The target is a DUF4276 family protein. Its site spans a helical face, the neighboring strands and nearby loops, mixing charged side chains with nonpolar ones.

Target sequence: MVKSIIYLEGGGDSKELRSRCREGFRKLLERNGFKDKMPRFVACGGRNTAFSDFKVAHEQKIYTFVALWVDSEEPLEDIHKTWEHVQKRDGWEKPHNSIDEQLLFMTTCMETLIAADRETLQQVFKPLQESALPSLYNLEKQPRHELYQKLKKATQGCAAPYEKGKISFEVLGKLNAETLQQHLPSVARTWHILQQKL

Starting minibinder: MGELSLEDKAELKFLKFDVDDDAMNLYLLIFDFRKAKGASPEKRAEMLAKIEKHAEKLEKSIEAYRRGLEEAERRAQ

Structure prediction before any mutation:
Amino acid sequence: MVKSIIYLEGGGDSKELRSRCREGFRKLLERNGFKDKMPRFVACGGRNTAFSDFKVAHEQKIYTFVALWVDSEEPLEDIHKTWEHVQKRDGWEKPHNSIDEQLLFMTTCMETLIAADRETLQQVFKPLQESALPSLYNLEKQPRHELYQKLKKATQGCAAPYEKGKISFEVLGKLNAETLQQHLPSVARTWHILQQKL
Amino acid sequence: MGELSLEDKAELKFLKFDVDDDAMNLYLLIFDFRKAKGASPEKRAEMLAKIEKHAEKLEKSIEAYRRGLEEAERRAQ
């Protein structure tokens, strides 16, 4: 059996951005409890490619654990009914013999995770306009486009303001998972699953 | 020489990804250092230390890939 593998939405068509995506998620897991049991990551660019490549790996049956980790795009009605959500949202049919624990969400997007760790934001972005940041209450209910705009506004006074790509993946790799789990039920679910499967 | 197993092909692919990632990150660290001509001596020393640490990381990933190739080819005999 080969190591566990996680398919990611991210990196577009850029070799550099795909490498940064893998590095960001690698650092996120390494610093938050998985240093000695790291999975392999595949940065697939778009979510449909990530799903297609996940299905191939799932059917090969050579990996200890195969997961797909993508944005939910919209708030979840039930964080445990993952394939139901993407069938409704994306038209993705649940793969044969797959389980909900193989589909992991950033709810509603990666910016939701970034916005949840205020201490890390304060360390990375100086000055940080905290009044522009979203409330931590019900953060997974906030629309993804609003979160991106709030992060841009809160960091616009910095030498390197928040933007998608290099900066977003660098920040992702610095986040504190205990903090994320306190504010984000989807992250708490993801950490529980990874602790059992990795 | 026989054909590599599906498991060996997959493992070699990921060992190669590790080398590619380490090489890309080292290149970007060197590029950032060259652009920091106006930075303090302390900042430049910090950046150089990161470059040196990443060079060691790249050496390790190259060795892991080399060992993986040798083992996979041995199993294919």
């Amino acid at each position: 059996m080969v190591k566990s593998i996680i398919y990611l939405e991210g990196g577009g068509d850029s070799k550099e951005l795909r490498s940064r995506c893998r590095e960001g998620f690698r650092k996120l897991l390494e610093r938050n409890g998985f240093k000695d049991k790291m999975p392999r990551f595949v940065a697939c660019g778009g979510r449909n490619t990530a799903f297609s490549d996940f299905k191939v790996a799932h059917e090969q049956k050579i990996y200890t654990f195969v997961a797909l980790w993508v944005d939910s795009e919209e708030p979840l009605e039930d964080i445990h009914k993952t394939w139901e959500h993407v069938q409704k949202r994306d038209g993705w049919e649940k793969p044969h013999n797959s389980i909900d624990e193989q589909l992991l969400f950033m709810t509603t997007c990666m910016e939701t995770l970034i916005a949840a760790d205020r201490e890390t934001l304060q360390q990375v972005f100086k000055p940080l306009q905290e009044s522009a940041l979203p409330s931590l209450y019900n953060l997974e209910k906030q629309p993804r486009h609003e979160l991106y705009q709030k992060l841009k506004k809160a960091t616009q006074g910095c030498a390197a303001p928040y933007e998608k790509g290099k900066i977003s993946f660098e920040v992702l790799g610095k986040l504190n998972a205990e903090t994320l789990q306190q504010h984000l039920p989807s992250v708490a679910r993801t950490w529980h699953i990874l602790q059992q499967k990795l | 020489m026989g054909e590599l197993s599906l498991e060996d092909k997959a493992e070699l692919k990921f060992l190669k990804f590790d080398v590619d990632d380490d090489a890309m990150n080292l290149y970007l660290l060197i590029f950032d250092f060259r652009k920091a001509k106006g930075a303090s001596p302390e900042k430049r020393a910090e950046m150089l230390a990161k470059i040196e640490k990443h060079a060691e990381k790249l050496e390790k990933s190259i060795e892991a890939y080399r060992r993986g190739l040798e083992e996979a080819e041995r199993r294919a005999q």

All structures and binding effects here are computed and would need experiments to confirm them. Changes are always to the binder, in its first helix unless stated. Each design is built from and compared with the current lead, initially the starting sequence.

True or false: F14Y weakens the binder.

Prediction: False; binding barely shifts. Tyrosine keeps phenylalanine's contacts with target I5, R40 and V42, reaches target Y63 and hydrogen-bonds to target Y7. These additions bring no clear benefit, so F14 stays.

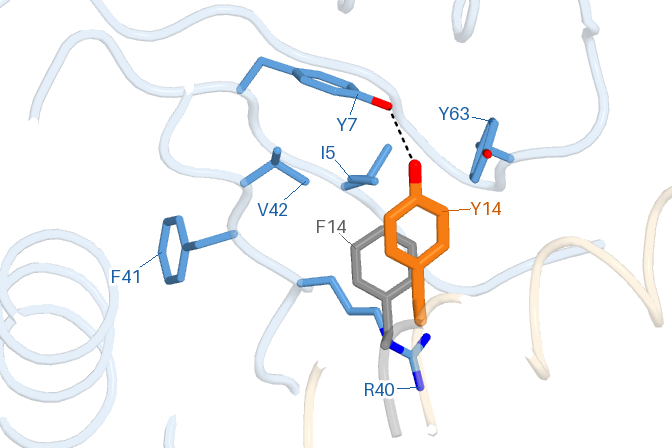
F14Y beside target I5, Y7, R40, V42 and Y63, with the old side chain gray, the new one orange and target residues blue. Here and below, any dashes link polar atoms that lie close in one sampled model; the discussion ignores those that don't recur across predictions.

Would E7D be a step backward?

Prediction: Yes, binding worsens sharply. E7 lies against target V2 and I62, whereas the aspartate design cannot be placed reliably on the target. The charge is unchanged, which suggests that glutamate's extra length matters.

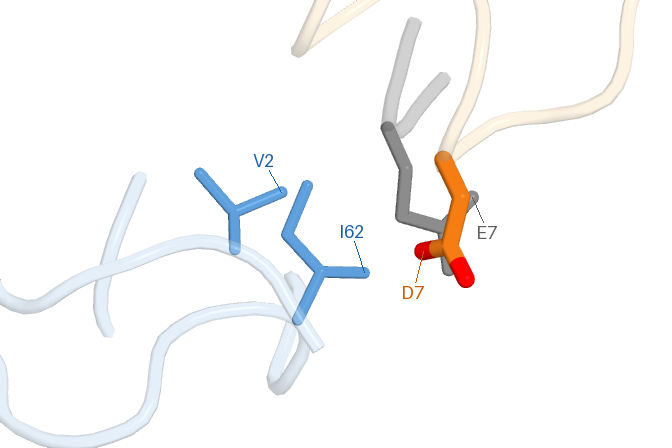
E7D with target V2 and I62.

How do E11D and F14M together alter the interaction?

Prediction: It is diminished. In the current lead, E11 forms a salt bridge with target R40, while F14 touches target I5, R40 and V42. The new binding arrangement is uncertain. A shorter acid or the missing ring could be responsible.

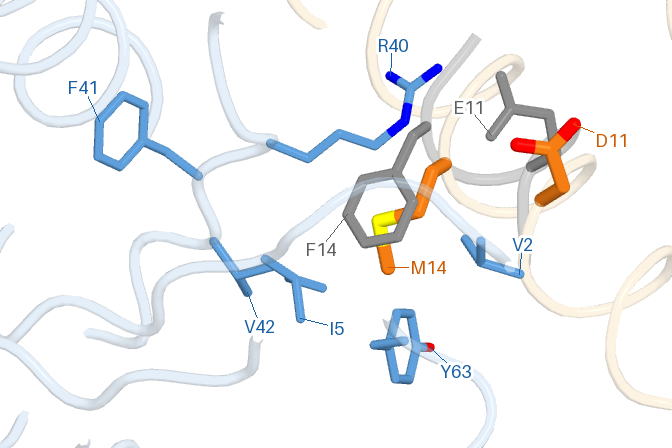
E11D and F14M near target I5, R40 and V42.

I need a binder at least as good as the current lead. Does L15E with D32E clear that bar?

Prediction: Yes, it roughly matches it. Either residue at position 15 only grazes target R40, and either acid at 32 pairs with target K166. Binder M24 gains contact with target E16, but with no clear advantage, neither change is kept.

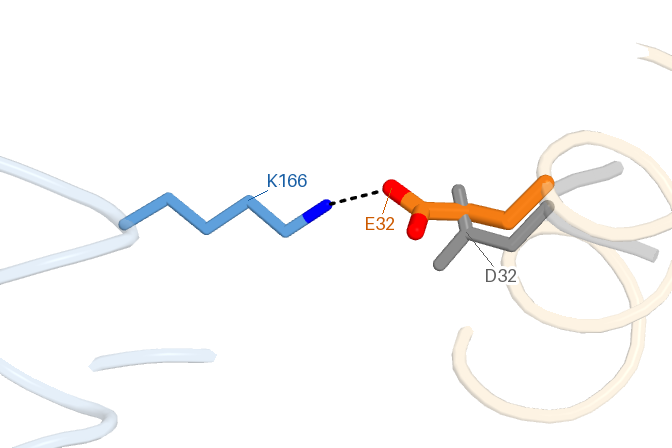
D32E with target K166.

Does K57R, in the second helix, leave affinity intact?

Prediction: No, affinity actually increases. Lysine sits near the like-charged target R26. Arginine does too, but it also rests against R26 and forms a salt bridge with target E23, probably helped by its broad guanidinium group. Among other shifts, binder D32 gains a bridge to target R20 and nears target E170. This design becomes the current lead.

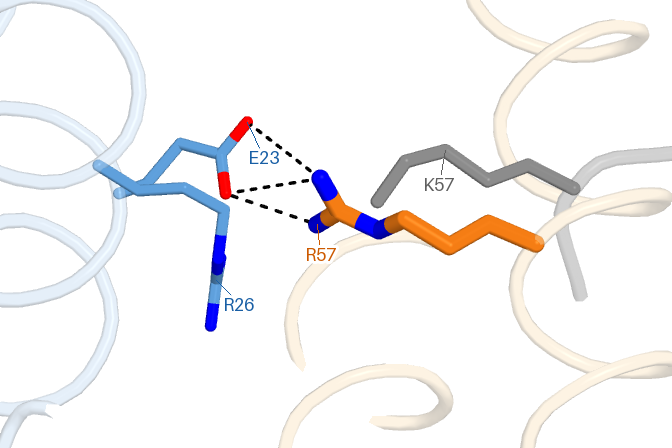
K57R with target E23 and R26.

True or false: E11F weakens the binder.

Prediction: True, it becomes much weaker. Phenylalanine cannot reproduce the salt bridge from E11 to target R40, and the model finds no convincing placement for the binder. A bulky, neutral ring seems poorly suited to this charged partner.

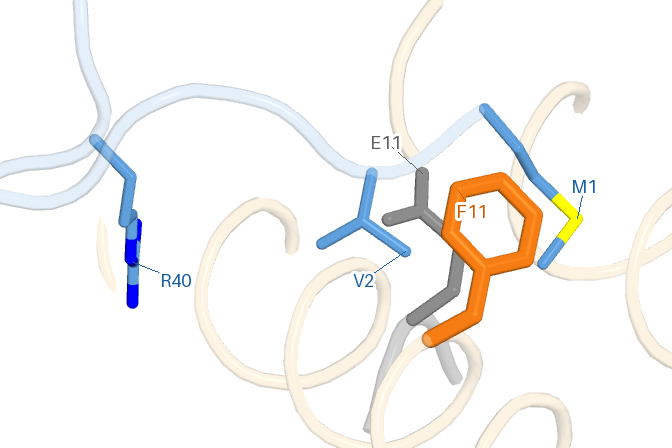
E11F with target M1, V2 and R40.

Would D32E alone now be a step backward?

Prediction: Yes, binding worsens. D32 bridges target R20 and K166, while glutamate keeps only K166, though it avoids the like-charged target E170. Losing R20 plausibly explains the cost: when D32E was tolerated alongside L15E, that bridge was not there to lose.

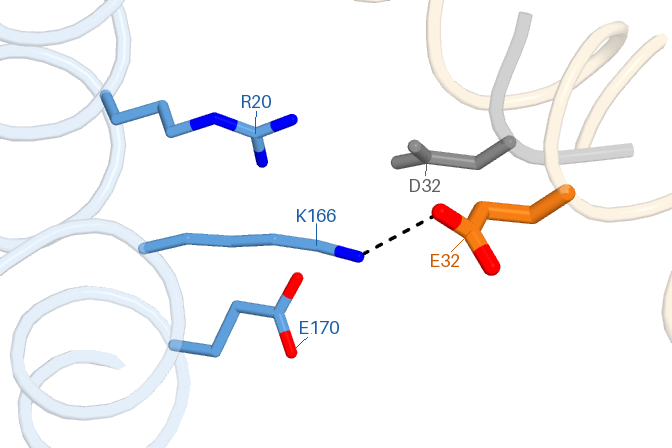
D32E with target R20, K166 and E170.

How does D21S alter the interaction?

Prediction: It is essentially unaltered. Aspartate hydrogen-bonds to target S19 and forms a salt bridge with target R22, whereas serine simply touches R22. Those polar bonds seem to add little net value, perhaps because water competes for them. D21 stays.

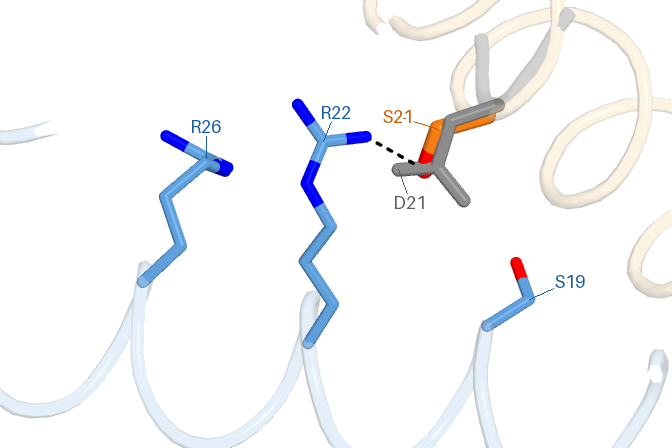
D21S with target S19, R22 and R26.

Is a design with F14N and N25F at least as good as the current lead?

Prediction: Yes, and it far surpasses it. N14 gives up the ring's contact with target I5, stays against target R40 and hydrogen-bonds to target Y63. Position 25 trades a hydrogen bond to target S19 for contact with target R20 and E23, whose side chains offer carbon stretches that a ring can cover. The credit cannot be divided, and both changes enter the current lead.

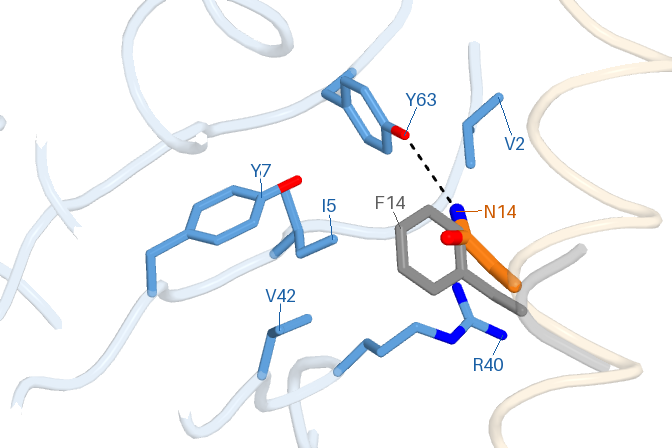
F14N near target I5, R40 and Y63.

Does F25V leave affinity intact?

Prediction: No, affinity drops steeply. Phenylalanine lies across target R20 and E23, but valine only brushes target S19 and E23. Being nonpolar is apparently not enough here, and the side chain must be large enough to reach the neighboring helix.

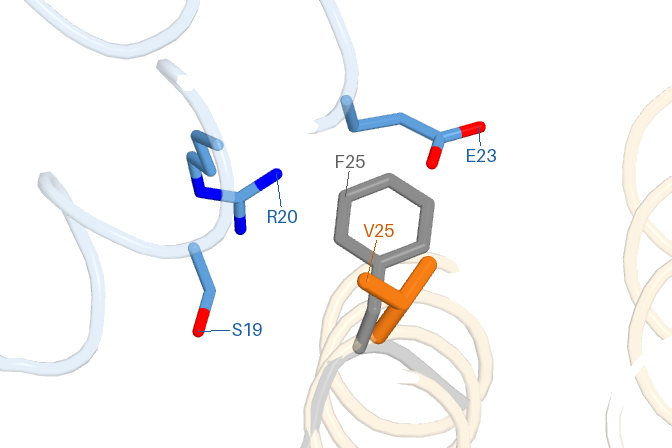
F25V with target S19, R20 and E23.

True or false: F17Y weakens the binder.

Prediction: False, it becomes stronger. Phenylalanine makes only glancing contact with target R22 and F41. Tyrosine settles against target R22 and V42 and hydrogen-bonds to the backbone of target A43, so its hydroxyl probably anchors the ring. Binder E11 and M24 also gain contact with target V2 and S19, respectively. Y17 joins the current lead.

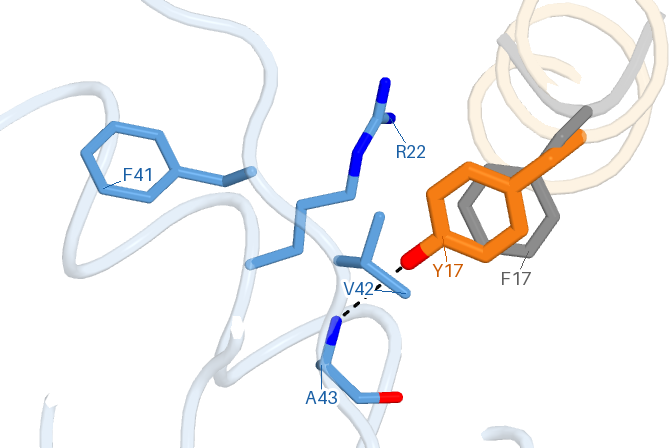
F17Y with target R22, F41, V42 and A43.

Would D18F with D21E be a step backward?

Prediction: Yes, binding worsens. F18 touches target R40 and V42 but forfeits aspartate's salt bridges to target R22 and R40. E21 keeps a hydrogen bond to target S19 and moves its bridge from R22 to target K15. Binder E7 and E11 also lose contacts at the target's N-terminus. Removing the acid between the arginines is a plausible cause, though it is not tested alone.

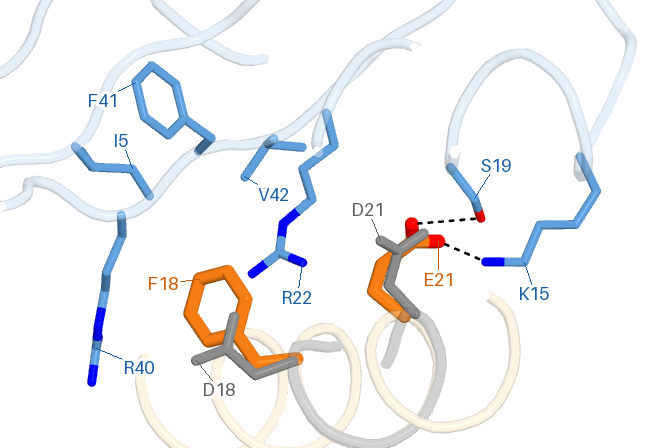
D18F and D21E near target K15, S19, R22, R40 and V42.

How does E7T alter the interaction?

Prediction: It is greatly diminished. E7 now hydrogen-bonds to the backbone of target M1 as well as touching target V2 and I62. Threonine retains only I62, and binder E11 loses target V2 while gaining a hydrogen bond to target Y63. As with aspartate, the replacement may simply be too short.

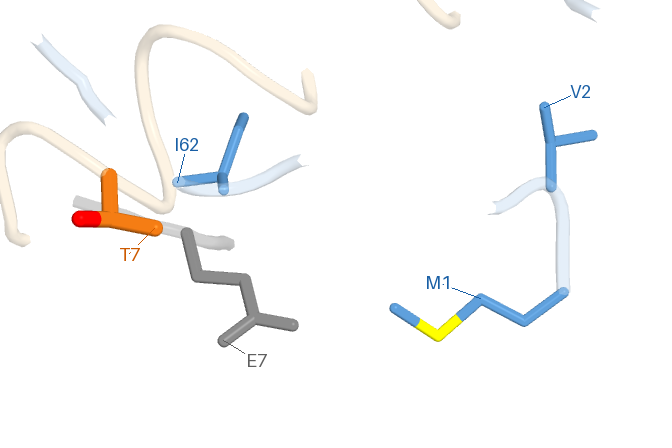
E7T with target M1, V2 and I62.

Does L6Y with N14S meet the standard set by the current lead?

Prediction: No, it falls far short. Y6 keeps target Q60 but loses target I62. S14 stays against target R40 without asparagine's hydrogen bond to target Y63. Binder E7 and E11 lose target V2, and M24 loses target S19, suggesting a wider loosening that either change could cause.

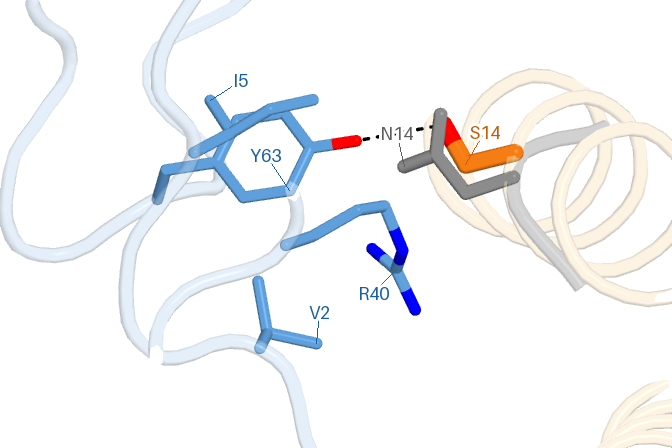
N14S with target V2, I5, R40 and Y63.

Does L6M leave affinity intact?

Prediction: Yes, affinity is about the same. Leucine touches target Q60 and I62, and methionine only Q60. Losing I62 therefore seems an insufficient explanation for the previous design, leaving tyrosine's bulk or N14S as suspects. L6 stays.

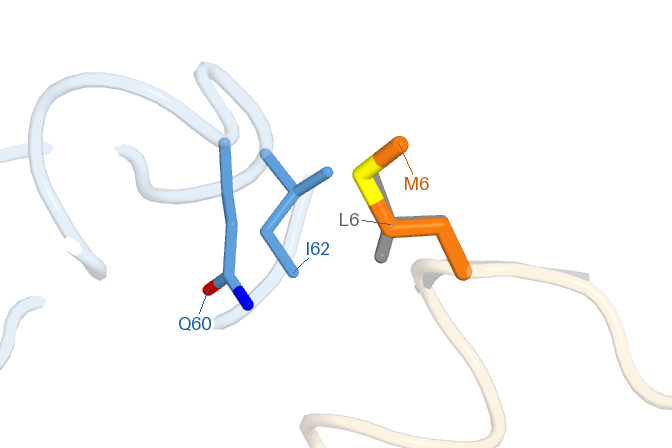
L6M with target Q60 and I62.

True or false: D22E weakens the binder.

Prediction: False; binding hardly moves. The salt bridge from binder D22 to target R22 dwindles to a faint contact, while binder F25 gains a backbone hydrogen bond to target S19. The bridge may be dispensable because binder D18 and D21 also pair with that arginine. The change is not kept.

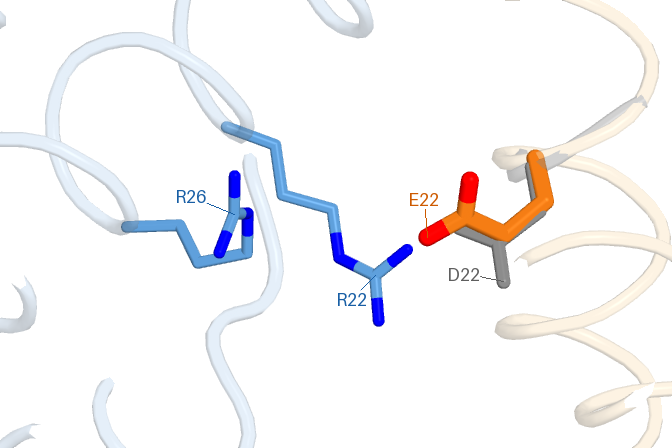
D22E with target R22 and R26.

Would D22W be a step backward?

Prediction: No, more like standing still. Tryptophan exchanges the bridge to target R22 for contact with target E23 and R26. Binder R57 stops resting on R26 and gains a bridge to target E30, while binder E11 loses target V2. Gains and losses may cancel, and D22 stays.

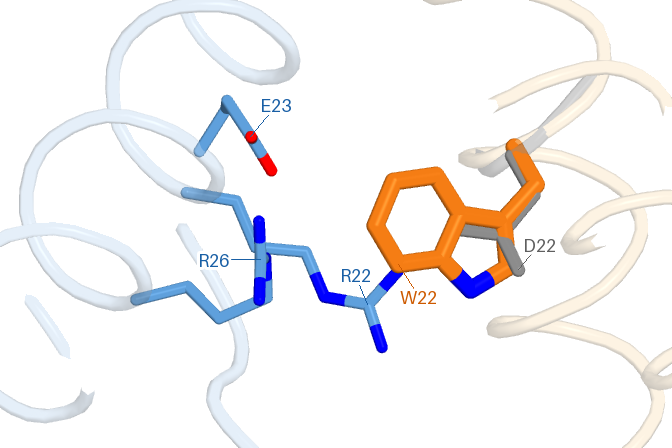
D22W with target R22, E23 and R26.

How do D21A and F25L together alter the interaction?

Prediction: It is diminished. A21 touches target R22 but loses the salt bridge to it and the hydrogen bonds to target S19. L25 keeps target E23 but loses target R20, and binder E7 loses target M1 and V2. Since D21S was tolerated earlier and F25V was costly, the smaller residue at 25 is the likelier cause, though this pair cannot settle it.

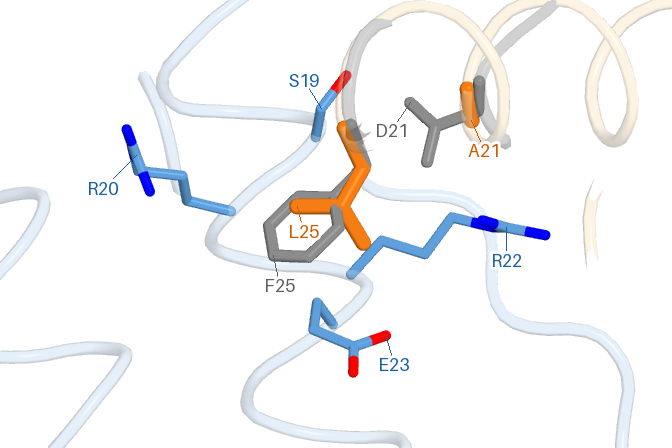
D21A and F25L with target S19, R20, R22 and E23.

The best design overall carries F14N, F17Y, N25F and K57R. It is predicted to bind far better than the starting binder, with a confidently modelled interface.

Final sequence: MGELSLEDKAELKNLKYDVDDDAMFLYLLIFDFRKAKGASPEKRAEMLAKIEKHAERLEKSIEAYRRGLEEAERRAQ

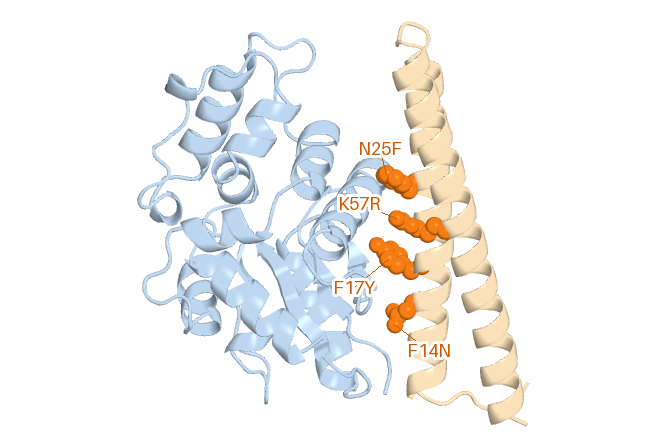
The whole final complex, with the target pale blue, the binder pale orange and side chains that differ from the start as orange spheres.

Against this target, the predictions favor acids of the right length along the binder's first helix: glutamate at 7 for target M1, V2 and I62, glutamate at 11 for target R40, and aspartate at 32 for target R20 and K166. They favor a large ring at 25 across target R20 and E23, tyrosine at 17 to reach the backbone of target A43, and arginine at 57 beside target E23 and R26. Asparagine at 14, facing target Y63, and aspartate at 18, between target R22 and R40, also look worth keeping, although that evidence comes from paired changes.

The modelled interface is more forgiving elsewhere, accepting methionine at binder position 6, serine at 21, and glutamate or tryptophan at 22. The predictions argue against shortening E7 or shrinking F25, putting phenylalanine in place of E11, and lengthening D32 once it engages target R20.